Designing a minibinder against a DUF3791 protein

A phenylalanine presents its ring among the helices of this target, a DUF3791 domain-containing protein from Fibrobacteraceae, with both nonpolar and acidic residues nearby. All structures here are predictions, and every change in binding is computed from them rather than measured.

Target sequence: MTAAQSESLVSKIVEKNVQLLMNEFSLDLESAFAFIYKTKVFESLNAPDTGLRARSADYIYELVREEFLAKR

Starting binder, 74 residues: MSIPELKIVRDLVISNLKNLKDERKDLKEKIKKSGGADLERYKAEYAQAKRLYEGYQEILKALLAELAAAEAAA

Structure prediction before any mutation:
Amino acid sequence: MTAAQSESLVSKIVEKNVQLLMNEFSLDLESAFAFIYKTKVFESLNAPDTGLRARSADYIYELVREEFLAKR
Amino acid sequence: MSIPELKIVRDLVISNLKNLKDERKDLKEKIKKSGGADLERYKAEYAQAKRLYEGYQEILKALLAELAAAEAAA
Repeated sequence: MTAAQSESLVSKIVEKNVQLLMNEFSLDLESAFAFIYKTKVFESLNAPDTGLRARSADYIYELVREEFLAKR
Repeated sequence: MSIPELKIVRDLVISNLKNLKDERKDLKEKIKKSGGADLERYKAEYAQAKRLYEGYQEILKALLAELAAAEAAA
């Protein structure tokens, strides 16, 4: 997988997760986006050797959701 | 945020903007060809895609300013 393909895949996962957070917790876009890129999940998505990019967006959202609830 | 981290987030926002622009284009075509309930659904989806696009534009503007400031300080 090329770096450009990796970035595109991460972007699609992030966008879907932003929308899921906005819908579930009634967050505005800036709040949802700002939270996601600070998560350990996001850090792992961008790491070169993680398998998270192969997981479904729903699987990733469960991890993001748990971080959100823990911080809340 | 470090300069490399800012560049990663900048590129993600640019990619999101491109995806939303493509989605709006596809929805415009569906709106032209639809009627009834489908038409109203496509219009609502278009409006949401437009709101998201505008929101990401504001995020990008802020990211570009932050990146420029960080690079000037380095």

On the binder's first helix, Val9 and Val13 meet that ring, target Phe33, while Ser15 and Asn16 hydrogen-bond to target Ser11. On its second helix, Leu52, Tyr56 and Ile59 gather around target Leu29. Every substitution is in the binder, and each mutant is built from and compared with the reference, the best design so far.

Is the Ile8→Glu/Arg24→Met mutant predicted to bind worse than the starting design? Yes, worse. In the binder's first helix, Ile8 only grazes target Asn46 and Arg24 has no steady partner. The mutant cannot be placed reliably on the target, and these sparse contacts do not explain why.

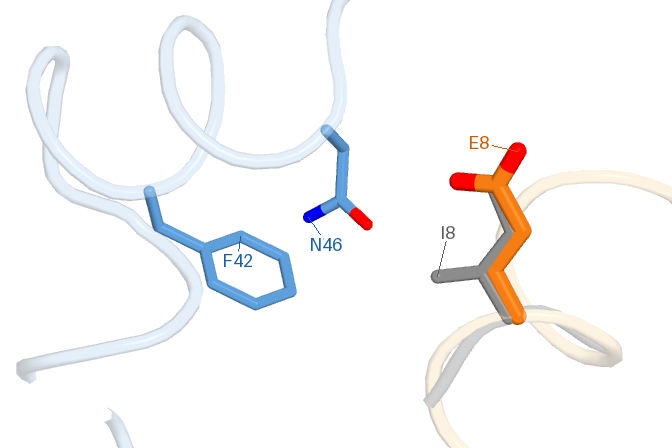
Ile8→Glu overlaid on the reference pose near target Phe42 and Asn46, with the old side chain gray, the new one orange and target residues blue. Throughout, dashed lines are the polar contacts of just the one model drawn; a bond that most other predictions lack is treated as absent in the text.

Where does Ser15→Leu/Ala62→Lys land relative to the reference? Above it in predicted binding, so it becomes the reference. Binder position 15 trades its hydrogen bond for packing against target Glu7 and Ser11. On the second helix, Lys62 forms a salt bridge with target Glu30, where alanine had no lasting contact. Either the added surface or the charge pair could account for the gain.

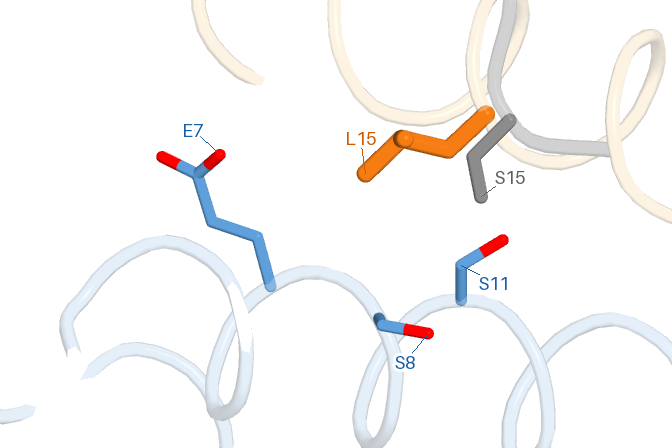
Ser15→Leu beside target Glu7, Ser8 and Ser11.

Is binding lost with Ile8→Tyr/Tyr56→Val? Yes, predicted binding declines sharply, and no dependable pose emerges. Binder Tyr56 lies against target Leu29 and Phe33, whereas Ile8 merely brushes target Phe42 and Asn46. Valine is probably too short to replace the ring, though the new tyrosine may also interfere.

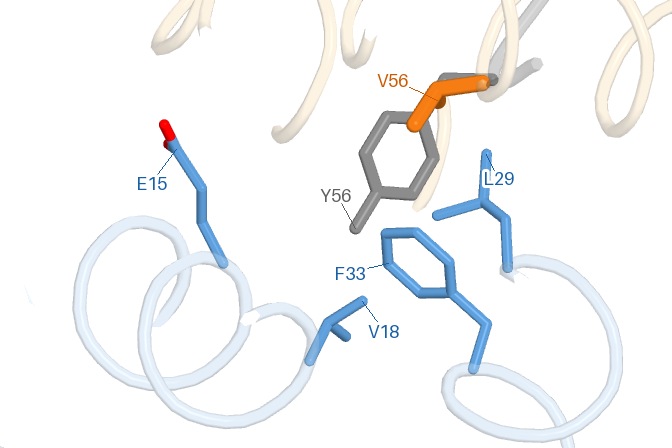
Tyr56→Val with target Glu15, Val18, Leu29 and Phe33.

Is Asn19→Trp/Lys62→His expected to bind worse than the reference? Yes, worse, and its placement is uncertain. Binder Asn19 hydrogen-bonds to target Ser11 and rests against target Lys12, a role that bulky tryptophan may not fill. Histidine, shorter than lysine and mostly neutral, is also unlikely to keep the salt bridge to target Glu30.

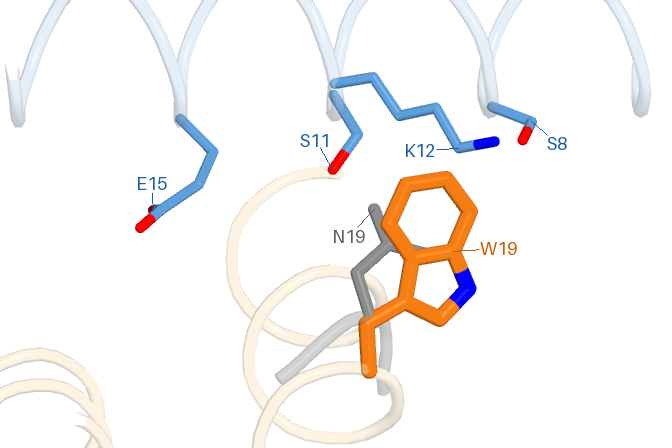
Asn19→Trp near target Ser8, Ser11, Lys12 and Glu15.

Where does Leu52→Glu/Tyr56→Glu stand against the reference? Far below it in the predictions, with no reliable bound arrangement. Binder Leu52 contacts target Gln19, Met22 and Leu29, and binder Tyr56 extends that cover to target Phe33. Burying carboxylates on this largely nonpolar patch would probably strip away their water with little in return.

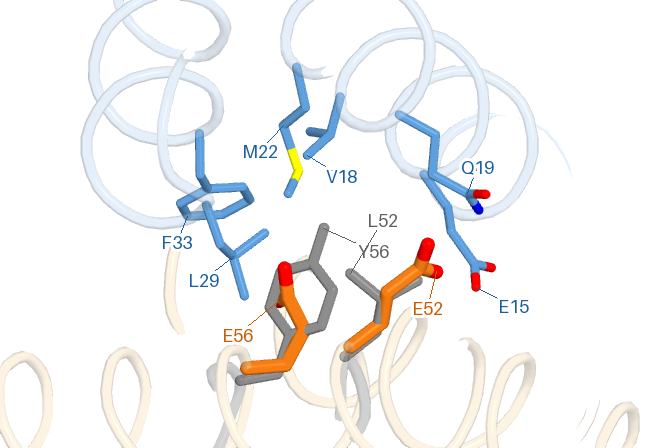
Leu52→Glu/Tyr56→Glu overlaid on the reference pose by target Gln19, Met22, Leu29 and Phe33.

Does Leu15→Phe/Asn19→Met cost any binding? Yes, modelled binding declines. Binder Phe15 touches target Ser8 and Ser11, where leucine touched Glu7 and Ser11. Binder Met19 lies along target Ser11, Lys12 and Glu15, but the hydrogen bonds from binder positions 19 and 16 to that serine both disappear. The new packing apparently fails to repay them.

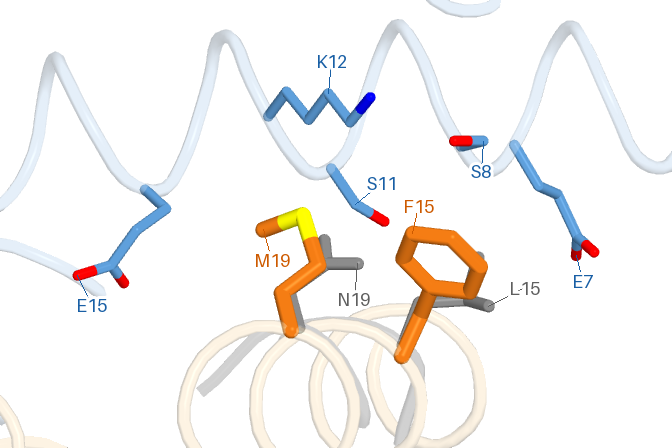
Leu15→Phe/Asn19→Met with target Glu7, Ser8, Ser11, Lys12 and Glu15.

Is Asn19→His/Leu52→Glu a poorer binder than the reference? Yes, it is predicted to be far poorer, and its pose is unresolved. Glutamate again replaces the leucine facing target Met22 and Leu29, which suggests that charge is unwelcome there. Histidine may add to the damage by disturbing the hydrogen bond to target Ser11.

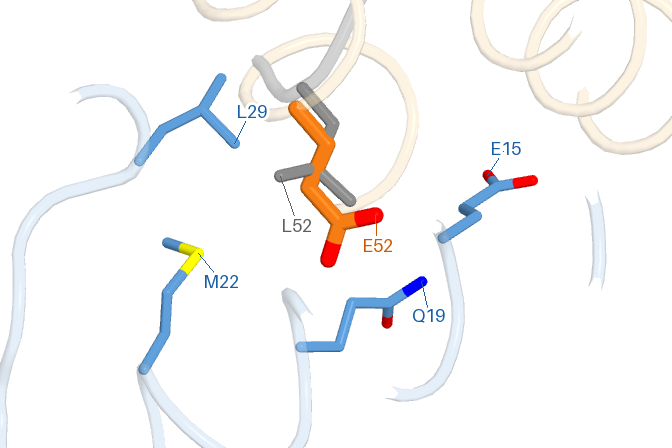
Leu52→Glu overlaid on the reference pose near target Glu15, Gln19, Met22 and Leu29.

Where does Leu15→Tyr/Leu52→Gln land? Far below the reference in computed binding, without a trustworthy pose. Glutamine is neutral, so polarity alone may be enough to spoil the contact with target Met22 and Leu29. However, tyrosine could also fit poorly where leucine met target Glu7 and Ser11.

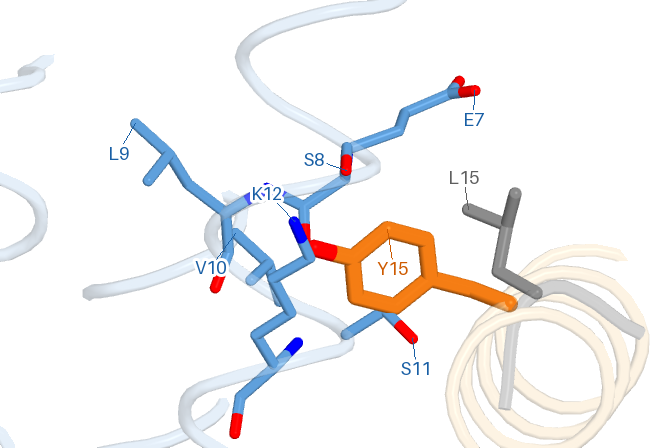
Leu15→Tyr overlaid on the reference pose along target Glu7 through Lys12.

Is binding lost with Leu15→Arg/Tyr56→Trp? No, it is predicted to be roughly preserved, and the reference stays. Binder Arg15 shifts from target Glu7 to Ser8 while retaining Ser11. Binder Trp56 still covers target Leu29 and Phe33 and also reaches Val18, but binder Leu52 loses touch with target Met22 and Leu29. Gains and losses may cancel.

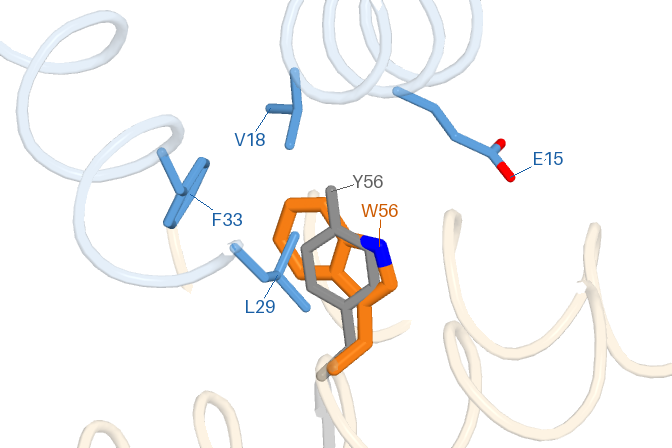
Tyr56→Trp among target Glu15, Val18, Leu29 and Phe33.

Is Ile8→Glu/Asn16→Phe/Leu64→Glu worse at binding than the reference? No, it is predicted to be better, and all three substitutions carry forward. Binder position 16 gives up hydrogen bonding to target Ser11 and instead sets a ring against target Ser11, Val14, Glu15 and Phe33. Neither new glutamate has a steady partner, so the ring is the likeliest contributor, even though binder Leu12 and Leu20 lose contact with target Val10 and Glu15, respectively.

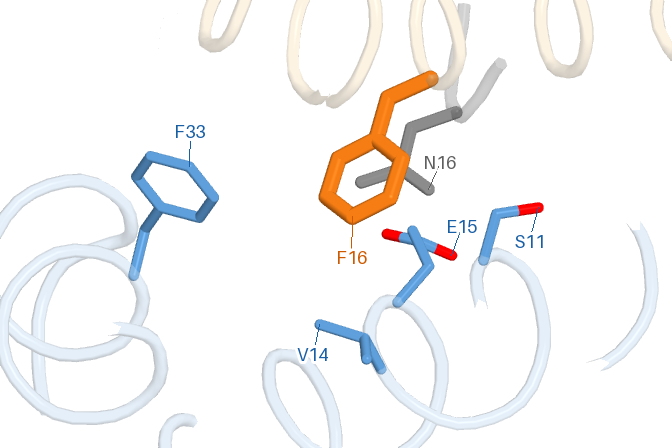
Asn16→Phe with target Ser11, Val14, Glu15 and Phe33.

Where does Phe16→Asn/Gly55→Arg/Tyr56→Glu sit relative to the new reference? Far below it, by prediction, with no settled pose. Both replaced rings contacted target Phe33, and arginine adds bulk and charge where binder Gly55 just skims target Leu29. Any of the three could be responsible.

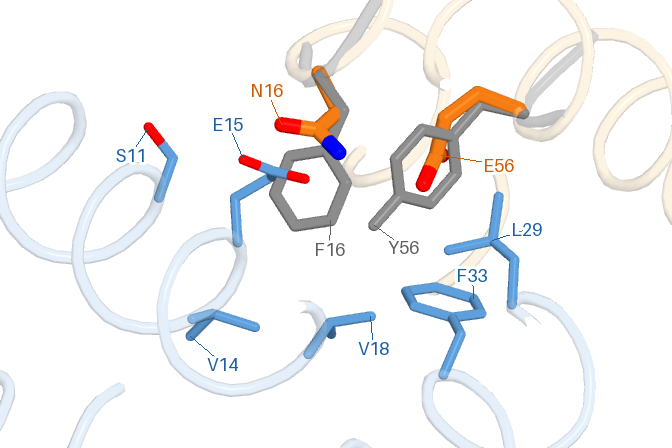
Phe16→Asn/Tyr56→Glu overlaid on the reference pose near target Ser11, Val14, Leu29 and Phe33.

Is binding lost with Glu8→Ala/Phe16→Asn/Ala68→Glu? Yes, computed binding declines. Binder positions 8 and 68 make no steady contact before or after. Binder Asn16 regains a hydrogen bond to target Ser11 but gives up the ring's broader packing, supporting the inference that nonpolar contact is worth more here.

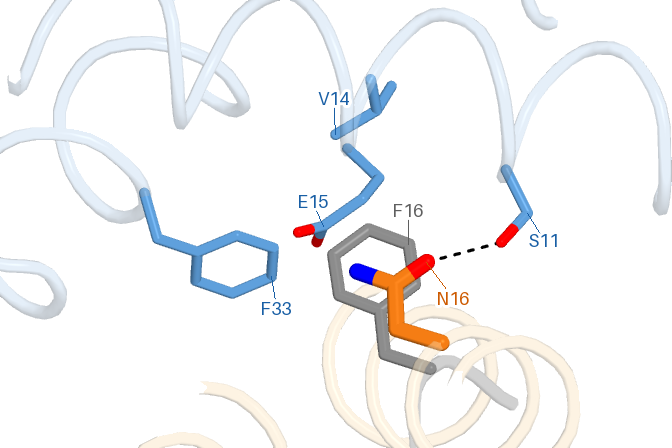
Phe16→Asn beside target Ser11, Val14, Glu15 and Phe33.

Does Val13→Ala/Phe16→Ile bind worse than the reference? No, it is predicted to bind far better and becomes the reference. Both side chains touch less: binder Ala13 only grazes target Phe33, on which valine rested, and binder Ile16 keeps just target Ser11 and Glu15. Elsewhere, though, binder Leu12 reaches target Val14, while target Glu15 gains a hydrogen bond from binder Asn19 and packing from binder Leu20. The smaller pair plausibly lets the first helix settle more snugly.

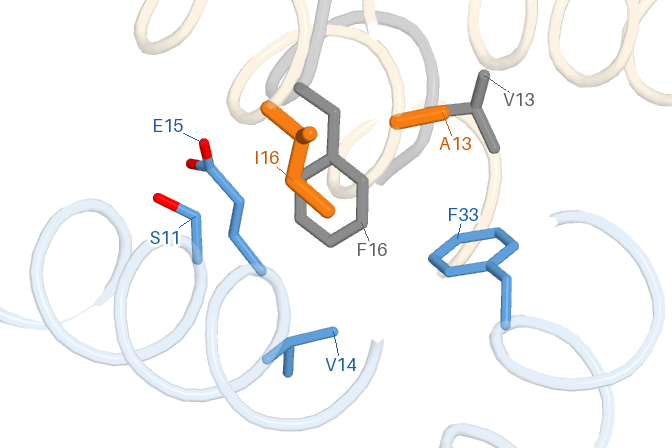
Val13→Ala/Phe16→Ile with target Ser11, Val14, Glu15 and Phe33.

Where does Ala13→Trp/Leu52→Met/Gly55→Phe land? Far below the reference in modelled binding, and it cannot be positioned with confidence. Large rings replace tiny residues that skim target Phe33 and Leu29, so crowding is a likely cause. The effect of methionine at binder position 52 cannot be separated from theirs.

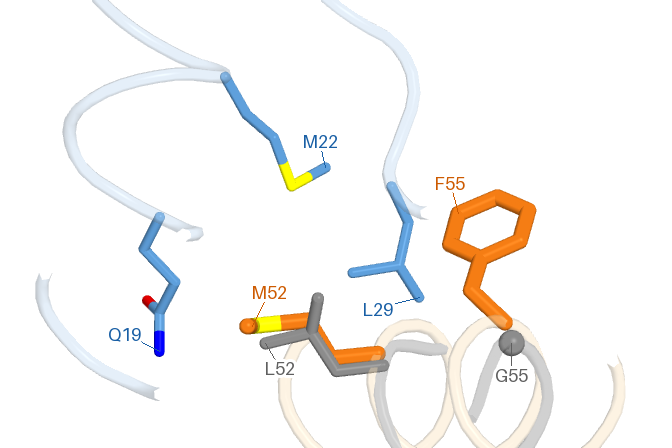
Leu52→Met/Gly55→Phe overlaid on the reference pose by target Gln19, Met22 and Leu29.

Does Glu8→Asn/Ile16→Arg/Gly55→Met give up binding? Yes, predicted binding falls steeply, leaving no credible pose. In this reference, binder Glu8 hydrogen-bonds to target Asn46, which shorter asparagine may not reach. Arginine may be too long and polar for isoleucine's place, despite target Glu15 nearby, and methionine may crowd target Leu29.

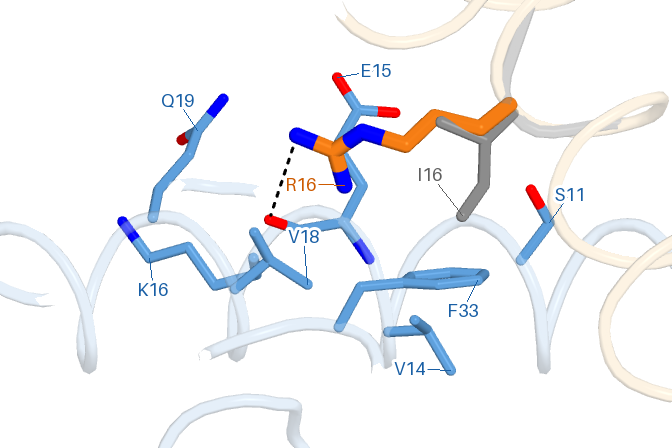
Ile16→Arg near target Ser11, Val14, Glu15, Val18 and Phe33.

Is Tyr56→Val/Leu63→Phe expected to bind worse than the reference? Yes, far worse. Binder Val56 loses target Phe33 and scarcely reaches Leu29, and the bond from binder Glu8 to target Asn46 vanishes. Binder Phe63 covers target Phe33 and Tyr37, where leucine only brushed the former, and binder Ile16 also reaches Phe33. These additions apparently cannot replace a ring at position 56.

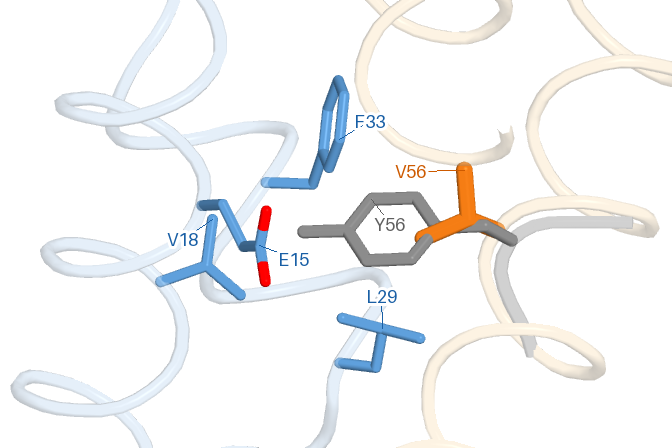
Tyr56→Val beside target Glu15, Val18, Leu29 and Phe33.

Where does Glu8→Phe/Ala13→Ile land relative to the reference? Below it in predicted binding. Binder Phe8 exchanges a hydrogen bond for packing against target Phe42 and Asn46, and binder Ile13 engages target Phe33 more fully than alanine. Yet binder Ile16 loses target Ser11, suggesting that the added bulk displaces the helix.

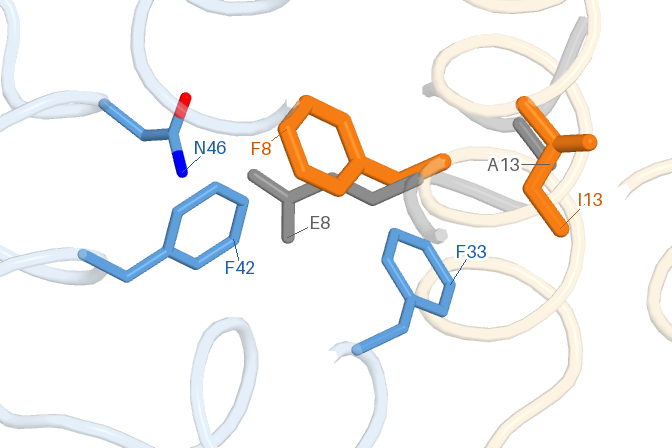
Glu8→Phe/Ala13→Ile with target Phe33, Phe42 and Asn46.

The best design overall carries Ile8→Glu/Val13→Ala/Ser15→Leu/Asn16→Ile/Ala62→Lys/Leu64→Glu. It is predicted to bind far better than the start, through a confidently modelled interface.

Final sequence: MSIPELKEVRDLAILILKNLKDERKDLKEKIKKSGGADLERYKAEYAQAKRLYEGYQEILKKLEAELAAAEAAA

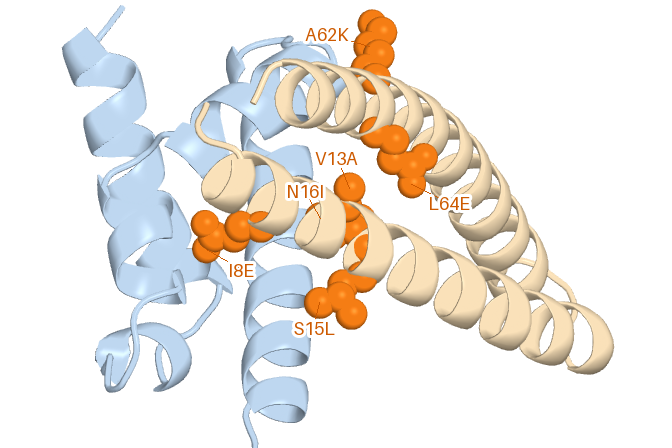
The final complex, with the target pale blue, the binder pale orange and side chains that differ from the start as orange spheres.

The predictions favor nonpolar cover for target Met22, Leu29 and Phe33 from the binder's second helix: leucine at 52, an aromatic ring at 56 and the unvaried Ile59. Tyrosine serves at 56, and tryptophan appears tolerated. Alongside them, binder Lys62 pairs with target Glu30.

On the binder's first helix, they favor a small residue at 13 together with isoleucine at 16, leucine at 15, and Asn19 hydrogen-bonding to target Ser11 and Glu15. Binder Val9 and Leu12 add contact with target Phe33, and binder Glu8 bonds to target Asn46. Because substitutions came in groups, these individual preferences remain inferences. With that caution, the predictions argue against polar residues at binder position 52, short or acidic ones at 56, arginine at 16, and bulk at 13 or 55.